# Fitting a minibinder to dihydrofolate reductase, swap by swap

The starting design was a helical minibinder of 66 residues that could not be placed reliably on its target, bacterial dihydrofolate reductase. All structures and binding effects here are a prediction model's presumably reasonable guesses, and none was measured.

Target sequence: MIAMVVAMAENGVIGSRSDLPWYLPADLRHFKKLTTGKTVVMGRTTFQSIVARLGRPLPQRRNVVLTRDQSFHYRGVETIHDVSSIAPLADDVYVIGGAQVYAAALELADVLYVTEVHAVIDGDAHFPAIDAARWREVSRVRHAADAKNQYDYDFVVYERRHP

Starting binder sequence: MFYFYGYYFKKFVKKNTDFSPEFLKKVEEIPADYDFDEMLESLKNVPGFDKERLEEDFFKFLKSKK

Predicted complex (target, then binder):
Amino acid sequence: MIAMVVAMAENGVIGSRSDLPWYLPADLRHFKKLTTGKTVVMGRTTFQSIVARLGRPLPQRRNVVLTRDQSFHYRGVETIHDVSSIAPLADDVYVIGGAQVYAAALELADVLYVTEVHAVIDGDAHFPAIDAARWREVSRVRHAADAKNQYDYDFVVYERRHP
Amino acid sequence: MFYFYGYYFKKFVKKNTDFSPEFLKKVEEIPADYDFDEMLESLKNVPGFDKERLEEDFFKFLKSKK
């Protein structure tokens, strides 16, 4: 099974020109719950952003970087060079970004774990449109904004429709 | 883009000169991937800890990062 994990604004933005497009600690906790102990696949830019903030790869996860750079290396991190290499990595694989990797791997994904943030955010990175002809909403849990979470947000699960 | 509240809390603390050296040292020991509640629990026994003030000031700092 190949899943994607993504948080996006109402306008599909997943990245912003600012360092922090929203503050939603509940979403970070949700991400950690979904991915801890799992194999995660990400692009080089997403990986570099994680290392810049944590000083290391995501802990307690098998970190895999998808990149065309044949010389890319990071200790304790696996590298793959083609989207066709995602499925063989494990029984369950979680794609965690960025925009280019989401776009390239969407046709391979079986499940989308989407946090729908109830805001319109100005940004330059987007998730591809989730086509209702190809994806069925199977779960939605609504959460209101509170003292610690800036916006209303929904944890949504989409499954691929079978023809 | 992933954002880690431990990372931002450390930035917040470095920009604020009101914290004691003991508090600053303890903050540097906190893993960057901790959420805010985990960070507060790690700090609760440090002299001068004020949960409500830290919450208010930190979330004001985060709002300014738009």
């Amino acid at each position: 099974m190949i899943a994607m994990v993504v948080a996006m604004a109402e306008n599909g933005v997943i990245g912003s020109r600012s360092d922090l497009p929203w503050y939603l600690p509940a979403d970070l906790r949700h991400f950690k719950k979904l991915t801890t102990g799992k194999t995660v696949v990400m692009g080089r830019t997403t990986f570099q952003s994680i290392v810049a903030r944590l000083g290391r790869p995501l802990p307690q996860r098998r970190n895999v970087v998808l990149t065309r750079d044949q010389s890319f290396h990071y200790r304790g991190v696996e590298t793959i060079h083609d989207v066709s290499s995602i499925a063989p990595l494990a029984d369950d694989v979680y794609v965690i970004g960025g925009a280019q990797v989401y776009a390239a791997a969407l046709e391979l994904a079986d499940v989308l774990y989407v946090t729908e943030v109830h805001a319109v955010i100005d940004g330059d990175a987007h998730f591809p449109a989730i086509d209702a002809a190809r994806w069925r909403e199977v779960s939605r849990v609504r959460h209101a904004a509170d003292a610690k979470n800036q916006y209303d947000y929904d944890f949504v699960v989409y499954e691929r429709r079978h023809p | 883009m992933f954002y880690f509240y431990g990372y931002y809390f450390k930035k917040f603390v470095k920009k604020n000169t009101d914290f004691s050296p003991e508090f600053l040292k303890k903050v540097e020991e906190i893993p960057a991937d901790y959420d805010f509640d985990e960070m507060l629990e790690s700090l609760k026994n440090v002299p001068g800890f004020d949960k409500e003030r830290l919450e208010e000031d930190f979330f004001k700092f985060l709002k300014s990062k738009k």

## 1. Phe2Ser

The predicted effect of Phe2Ser, in the binder's N-terminal loop, was negative. Neither version settled on the target, so it is only an inference that a small, polar serine took away a useful hydrophobic surface.

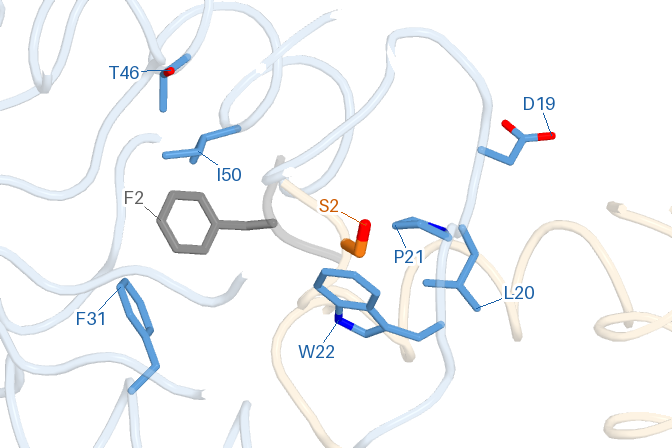
Phe2Ser, with the old side chain gray, the new one orange and target residues, including Phe31, Thr46 and Ile50, blue. These views use one predicted model apiece and draw its polar contacts as dashes; the text counts only contacts that most of the models share.

## 2. Asp35Lys

Asp35Lys scored below the running best, still the starting design. The swap turned a binder loop residue from negative to positive, but without a dependable placement, the loss could not be traced to a contact.

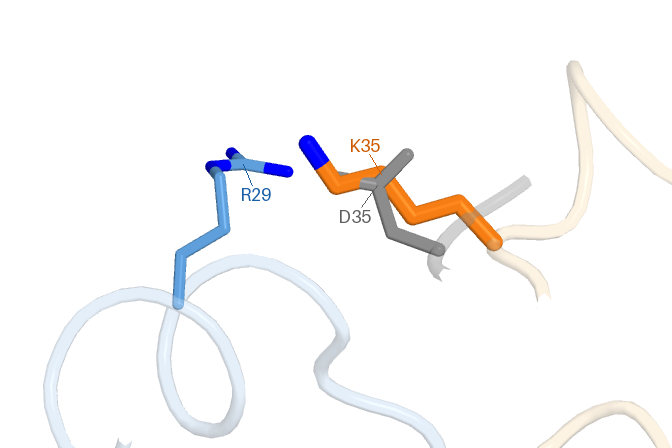
Asp35Lys, shown with target Arg29.

## 3. Tyr7Asp

Tyr7Asp was predicted to be harmless, though no help. An aromatic ring in the binder's first helix gave way to a short acid, and the binder's position stayed uncertain.

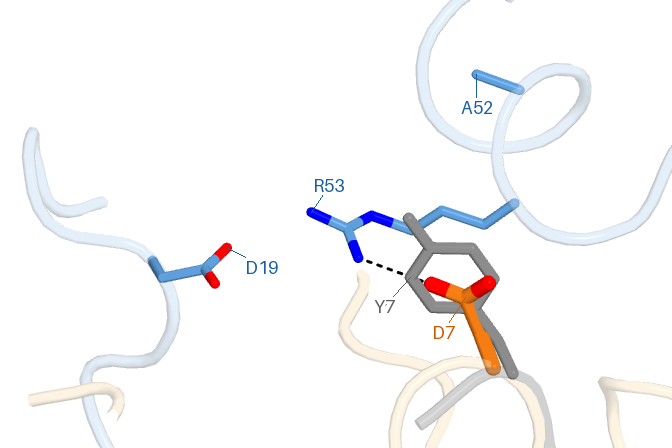
Tyr7Asp, with target Asp19, Ala52 and Arg53.

## 4. Asp37Gln

With Asp37Gln, computed binding stayed about level. Glutamine removed a charge from the binder's third helix while keeping the site polar, and neither residue had a clear partner.

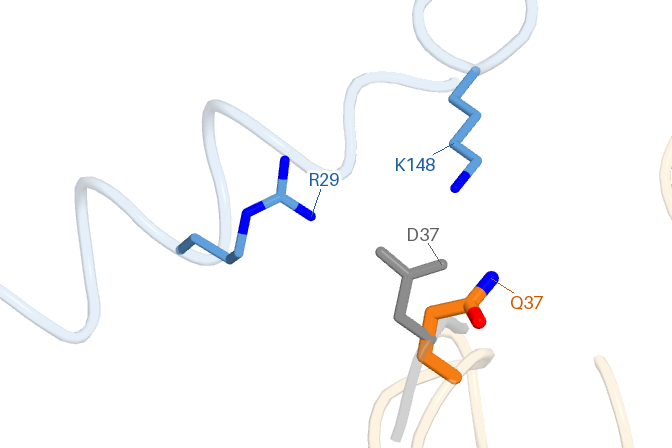
Asp37Gln and the target's Arg29 and Lys148.

## 5. Tyr3Trp

Tyr3Trp scored about the same as the running best. This design did take up a defined position, with the broad tryptophan ring against target loop residues Asp19, Leu20 and Pro21. Those contacts brought no clear advantage, and the swap was not kept.

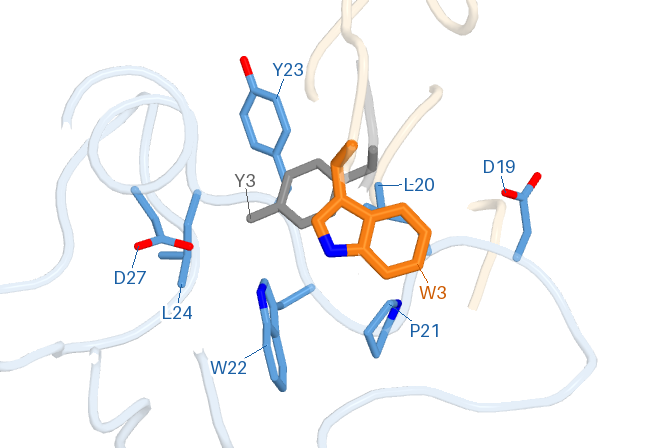
Tyr3Trp, with target residues including Asp19, Leu20 and Pro21.

## 6. Phe59Asp

The modelled interaction hardly changed with Phe59Asp, in the binder's fourth helix. Unlike the start, this design could be placed, but the aspartate found no consistent partner on the target.

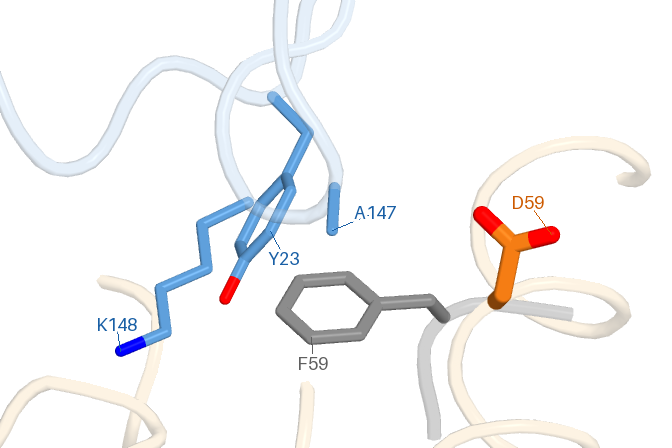
Phe59Asp, shown with target Tyr23, Ala147 and Lys148.

## 7. Met1His

Met1His had a roughly neutral predicted effect. Where the binder's first residue had lacked a clear location, histidine lay against target Val5, Val6, Ala7 and Phe31. Again, plausible contacts were not enough to displace the starting design.

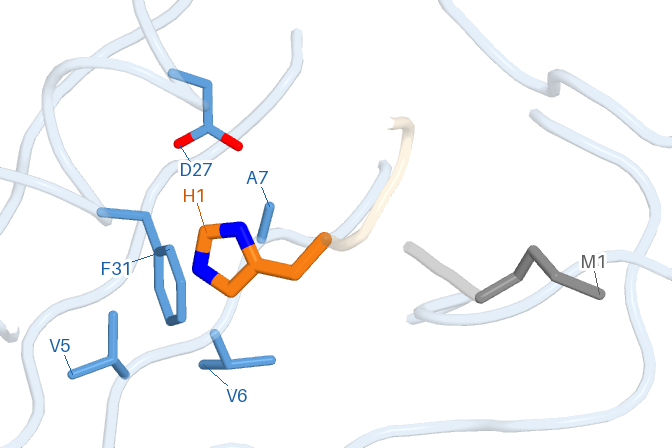
Met1His, with the old binder laid onto the new pose and target Val5, Val6, Ala7, Asp27 and Phe31 drawn.

## 8. Lys11His

Lys11His left computed binding essentially where it was. Trading a long, charged chain in the binder's first helix for a mostly neutral ring did not resolve how the proteins met.

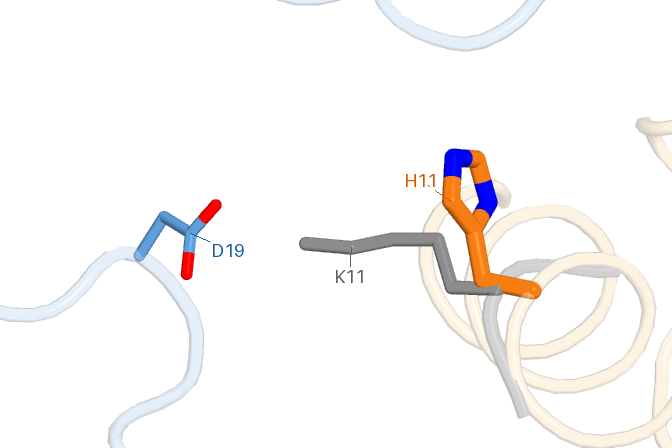
Lys11His and the target's Asp19.

## 9. Tyr7Phe

Tyr7Phe scored on a par with the running best. It removed only a hydroxyl group, and the placement remained unclear. Since aspartate had also been tolerated, binder position 7 seemed to matter little in the starting design.

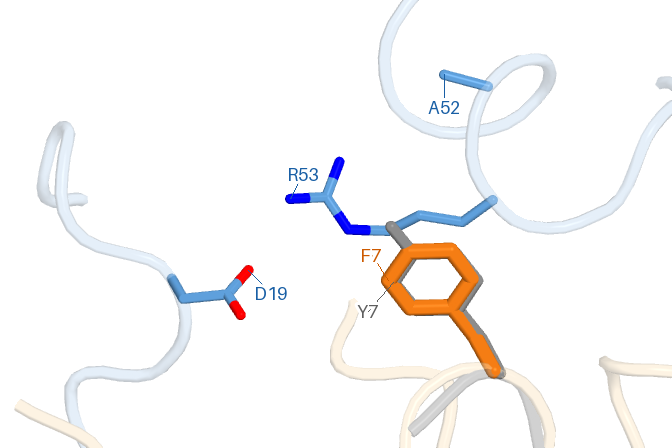
Tyr7Phe, with target Asp19, Ala52 and Arg53.

## 10. Phe4Met + Glu38Leu

The modelled interaction got weaker with Phe4Met + Glu38Leu. The binder lost a ring from its N-terminal loop and an acid from its third helix. Either loss could have been responsible, and there were no trustworthy contacts to decide between them.

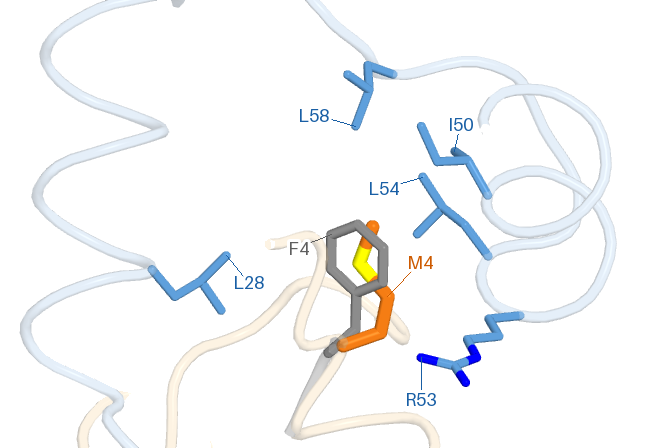
Phe4Met, with target Leu28, Ile50, Arg53, Leu54 and Leu58.

## 11. Lys63Leu

Lys63Leu was predicted to make little difference. Leucine generally suits a helix, but making the binder's fourth helix greasier here did not give it a definite seat on the target.

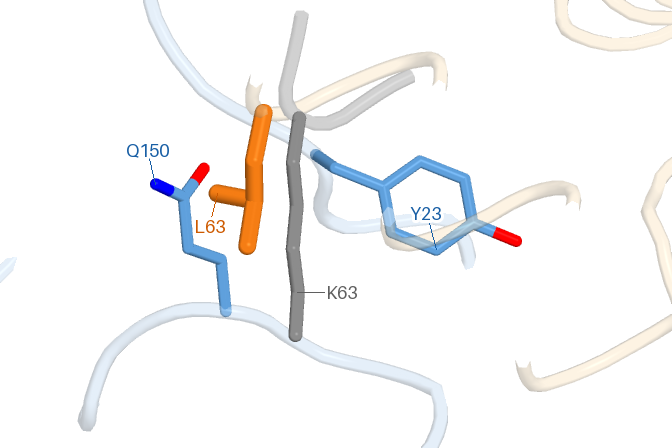
Lys63Leu, shown with target Tyr23 and Gln150.

## 12. Phe59Trp

Computed binding held steady with Phe59Trp, and the binder's location remained in doubt. Neither a larger ring nor the earlier small acid had shifted the outcome at this position.

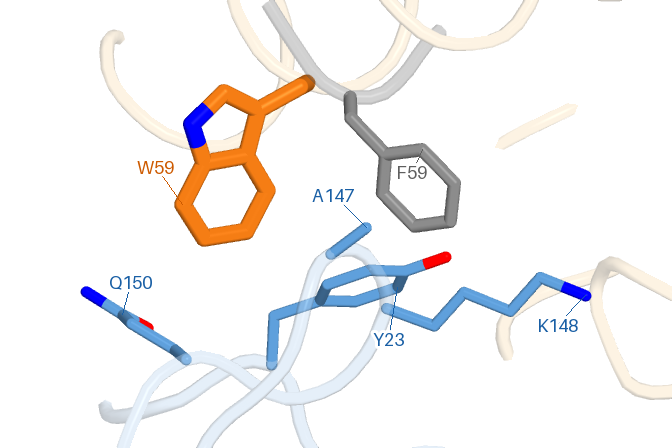
Phe59Trp, with target Tyr23, Ala147, Lys148 and Gln150.

## 13. Asp37Trp

The predicted effect of Asp37Trp was negligible. A bulky aromatic did no more for the binder's third helix than glutamine had, and no reliable contacts emerged.

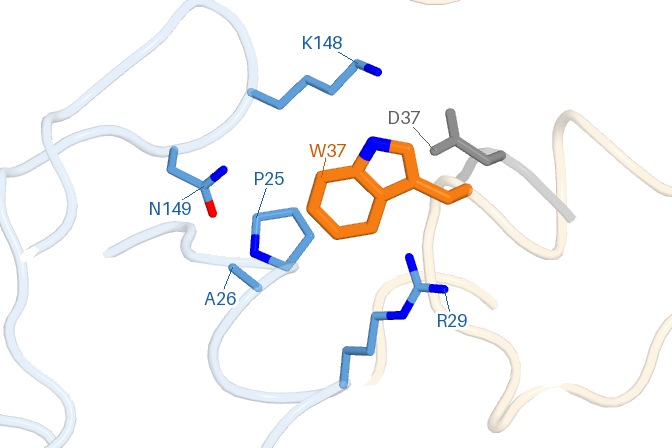
Asp37Trp, with target residues including Pro25, Arg29 and Lys148.

## 14. Tyr8Lys

Tyr8Lys was predicted to be harmful. A flexible, positive side chain may have been a poor substitute for a flat ring in the binder's first helix, though neither design was placed well enough to show why. The starting design remained the running best.

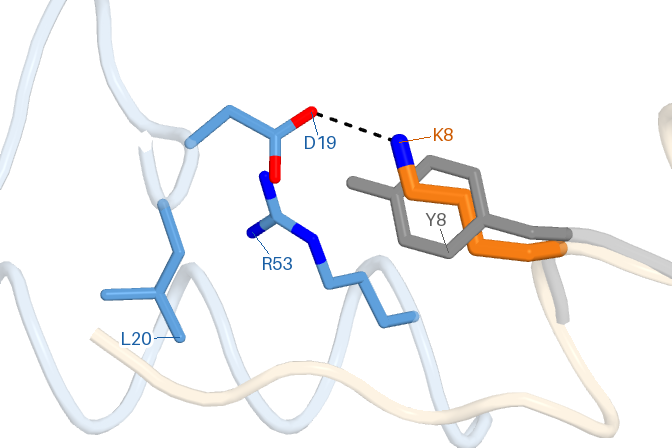
Tyr8Lys and the target's Asp19, Leu20 and Arg53.

## 15. Tyr3Ile + Leu62Val

Tyr3Ile + Leu62Val scored above the running best, and both swaps were carried forward. The previously unsettled binder now rested Ile3 against target Leu20, Pro21 and Trp22, while Val62, in its fourth helix, met target Leu20 and Tyr23.

Residues from opposite ends of the binder thus converged on one target loop. Compact, branched hydrocarbons plausibly suited that loop's rings and leucine, but neither swap was tried alone, so the credit belonged to the pair.

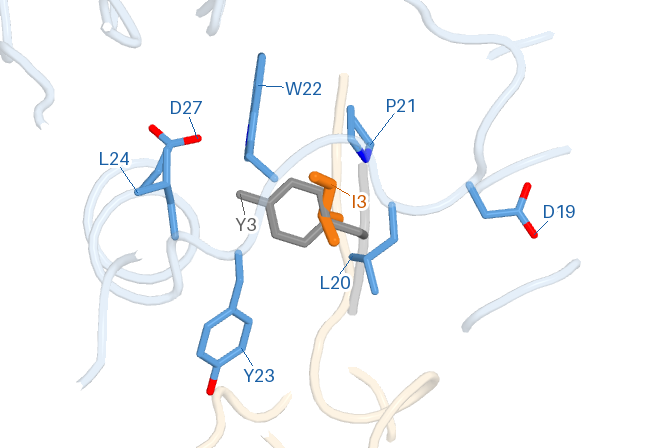
Tyr3Ile, with target residues including Leu20, Pro21 and Trp22.

## 16. Phe2Ile

Computed binding went up with Phe2Ile, which joined the running best. The binder's phenylalanine had touched target Phe31, Thr46 and Ile96, whereas isoleucine kept only Phe31, so the contacts alone did not explain the gain.

Serine had done harm here, albeit in the starting design. One reading of both results is that the site favored a hydrophobic side chain and accommodated a branched one more easily than a ring.

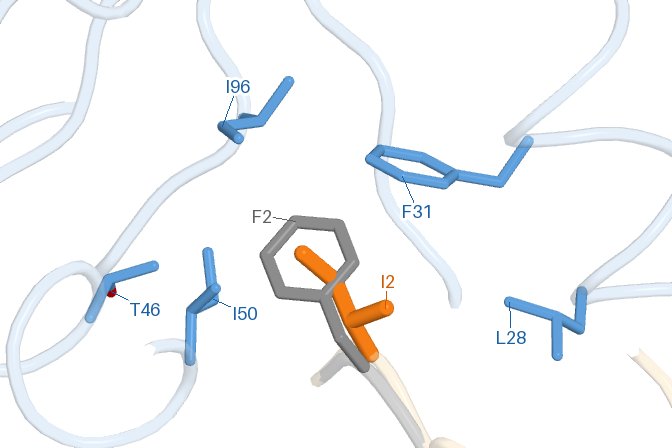
Phe2Ile, with target residues including Phe31, Thr46 and Ile96.

## 17. Lys66Gln

With Lys66Gln, the modelled interaction got much stronger, and the swap was kept. The binder's C-terminal lysine had only grazed target Ser18, Leu20 and Pro21. Glutamine lay against Pro21 and formed hydrogen bonds to the target's Leu20 backbone and to Gln150.

An amide can both donate and accept hydrogen bonds, which may have let it tie these target loops to the binder's tail. Elsewhere, binder Phe59 gained contact with target Ala147, and binder Asp37 lost a salt bridge to target Lys148, so the effect may not have been purely local.

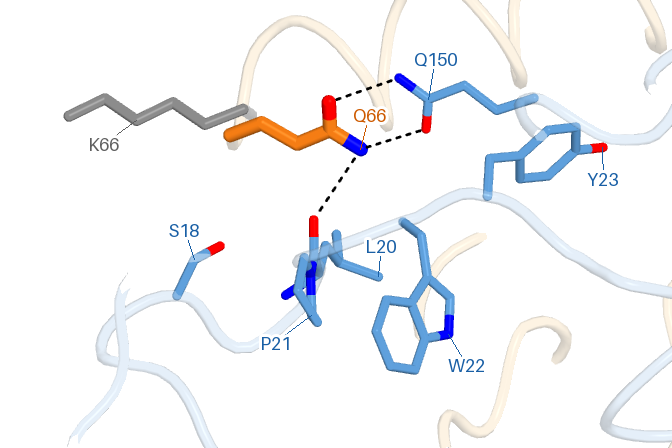
Lys66Gln, with target residues including Leu20, Pro21 and Gln150.

## 18. Phe36Met

Phe36Met was predicted to be helpful and became part of the running best. Both side chains reached from the binder's third helix to target Pro25. Flexible methionine may have fitted around the proline more comfortably, though the unchanged partner left the reason open.

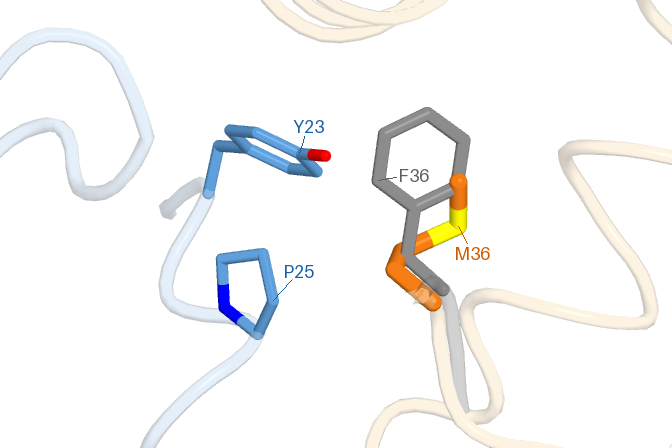
Phe36Met, shown with target Tyr23 and Pro25.

## 19. Met1Val

Met1Val scored about level with the running best, so methionine stayed. Valine preserved contact with target Ile14 and Trp22 but lost Gly15 and Pro21. Both residues made a backbone-to-backbone hydrogen bond with Ile14, in a target strand. Such a bond needs no particular side chain, which may explain the tolerance.

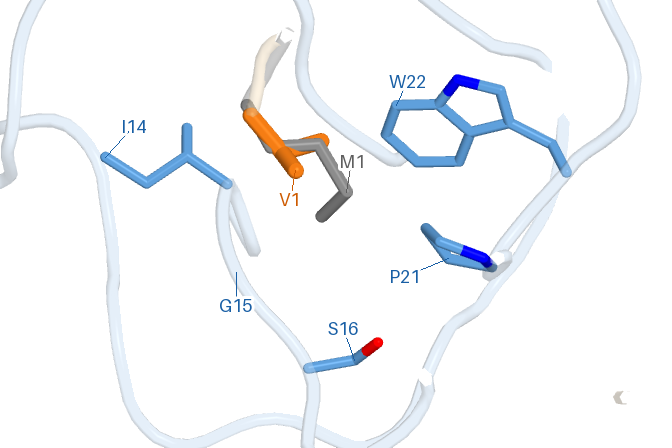
Met1Val, with target Ile14, Gly15, Ser16, Pro21 and Trp22.

## The resulting design

The best design overall carried Phe2Ile + Tyr3Ile + Phe36Met + Leu62Val + Lys66Gln. It scored far above the start, and its interface was predicted with confidence.

Final binder sequence: MIIFYGYYFKKFVKKNTDFSPEFLKKVEEIPADYDMDEMLESLKNVPGFDKERLEEDFFKFVKSKQ

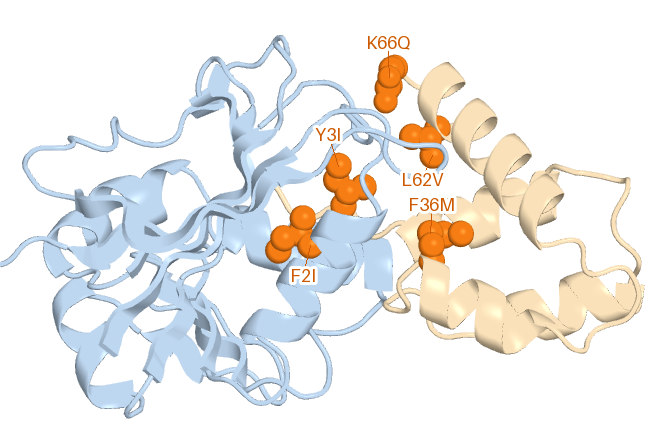
The whole final complex, with the target pale blue, the binder pale orange and side chains that differ from the start as orange spheres.

## What this target wants from a binder

The predictions favored a hydrophobic N-terminal segment, with binder Ile2 against target Phe31 and Ile96 in the final complex, Ile3 against Pro21 and Trp22, and Phe4 among Leu28, Ile50, Leu54 and Leu58. Binder Tyr5, never varied, hydrogen bonded to the target backbone at Trp22 and Leu24, while binder Tyr8 hydrogen bonded to target Arg53.

At the binder's other end, Phe58, Phe59 and Val62 gathered around target Tyr23, and position 66 did far better with a neutral amide than with lysine. In between, the predictions preferred methionine at binder position 36, surrounded by acids facing a basic patch: binder Asp33 paired with target Arg56, Asp35 and Glu38 with Lys32, and Asp37 with Arg29.

The swaps to avoid, judged in the unsettled starting design, were serine at position 2, lysine at 8 or 35, and Phe4Met + Glu38Leu together. In hindsight, they probably removed useful packing or polar partners, although the acid at 37 was dispensable at that stage. Overall, the predictions favored branched hydrophobic side chains at binder positions 2, 3 and 62 (the latter two tested together), negative charge opposite target Lys32, and a hydrogen-bonding glutamine at the tail.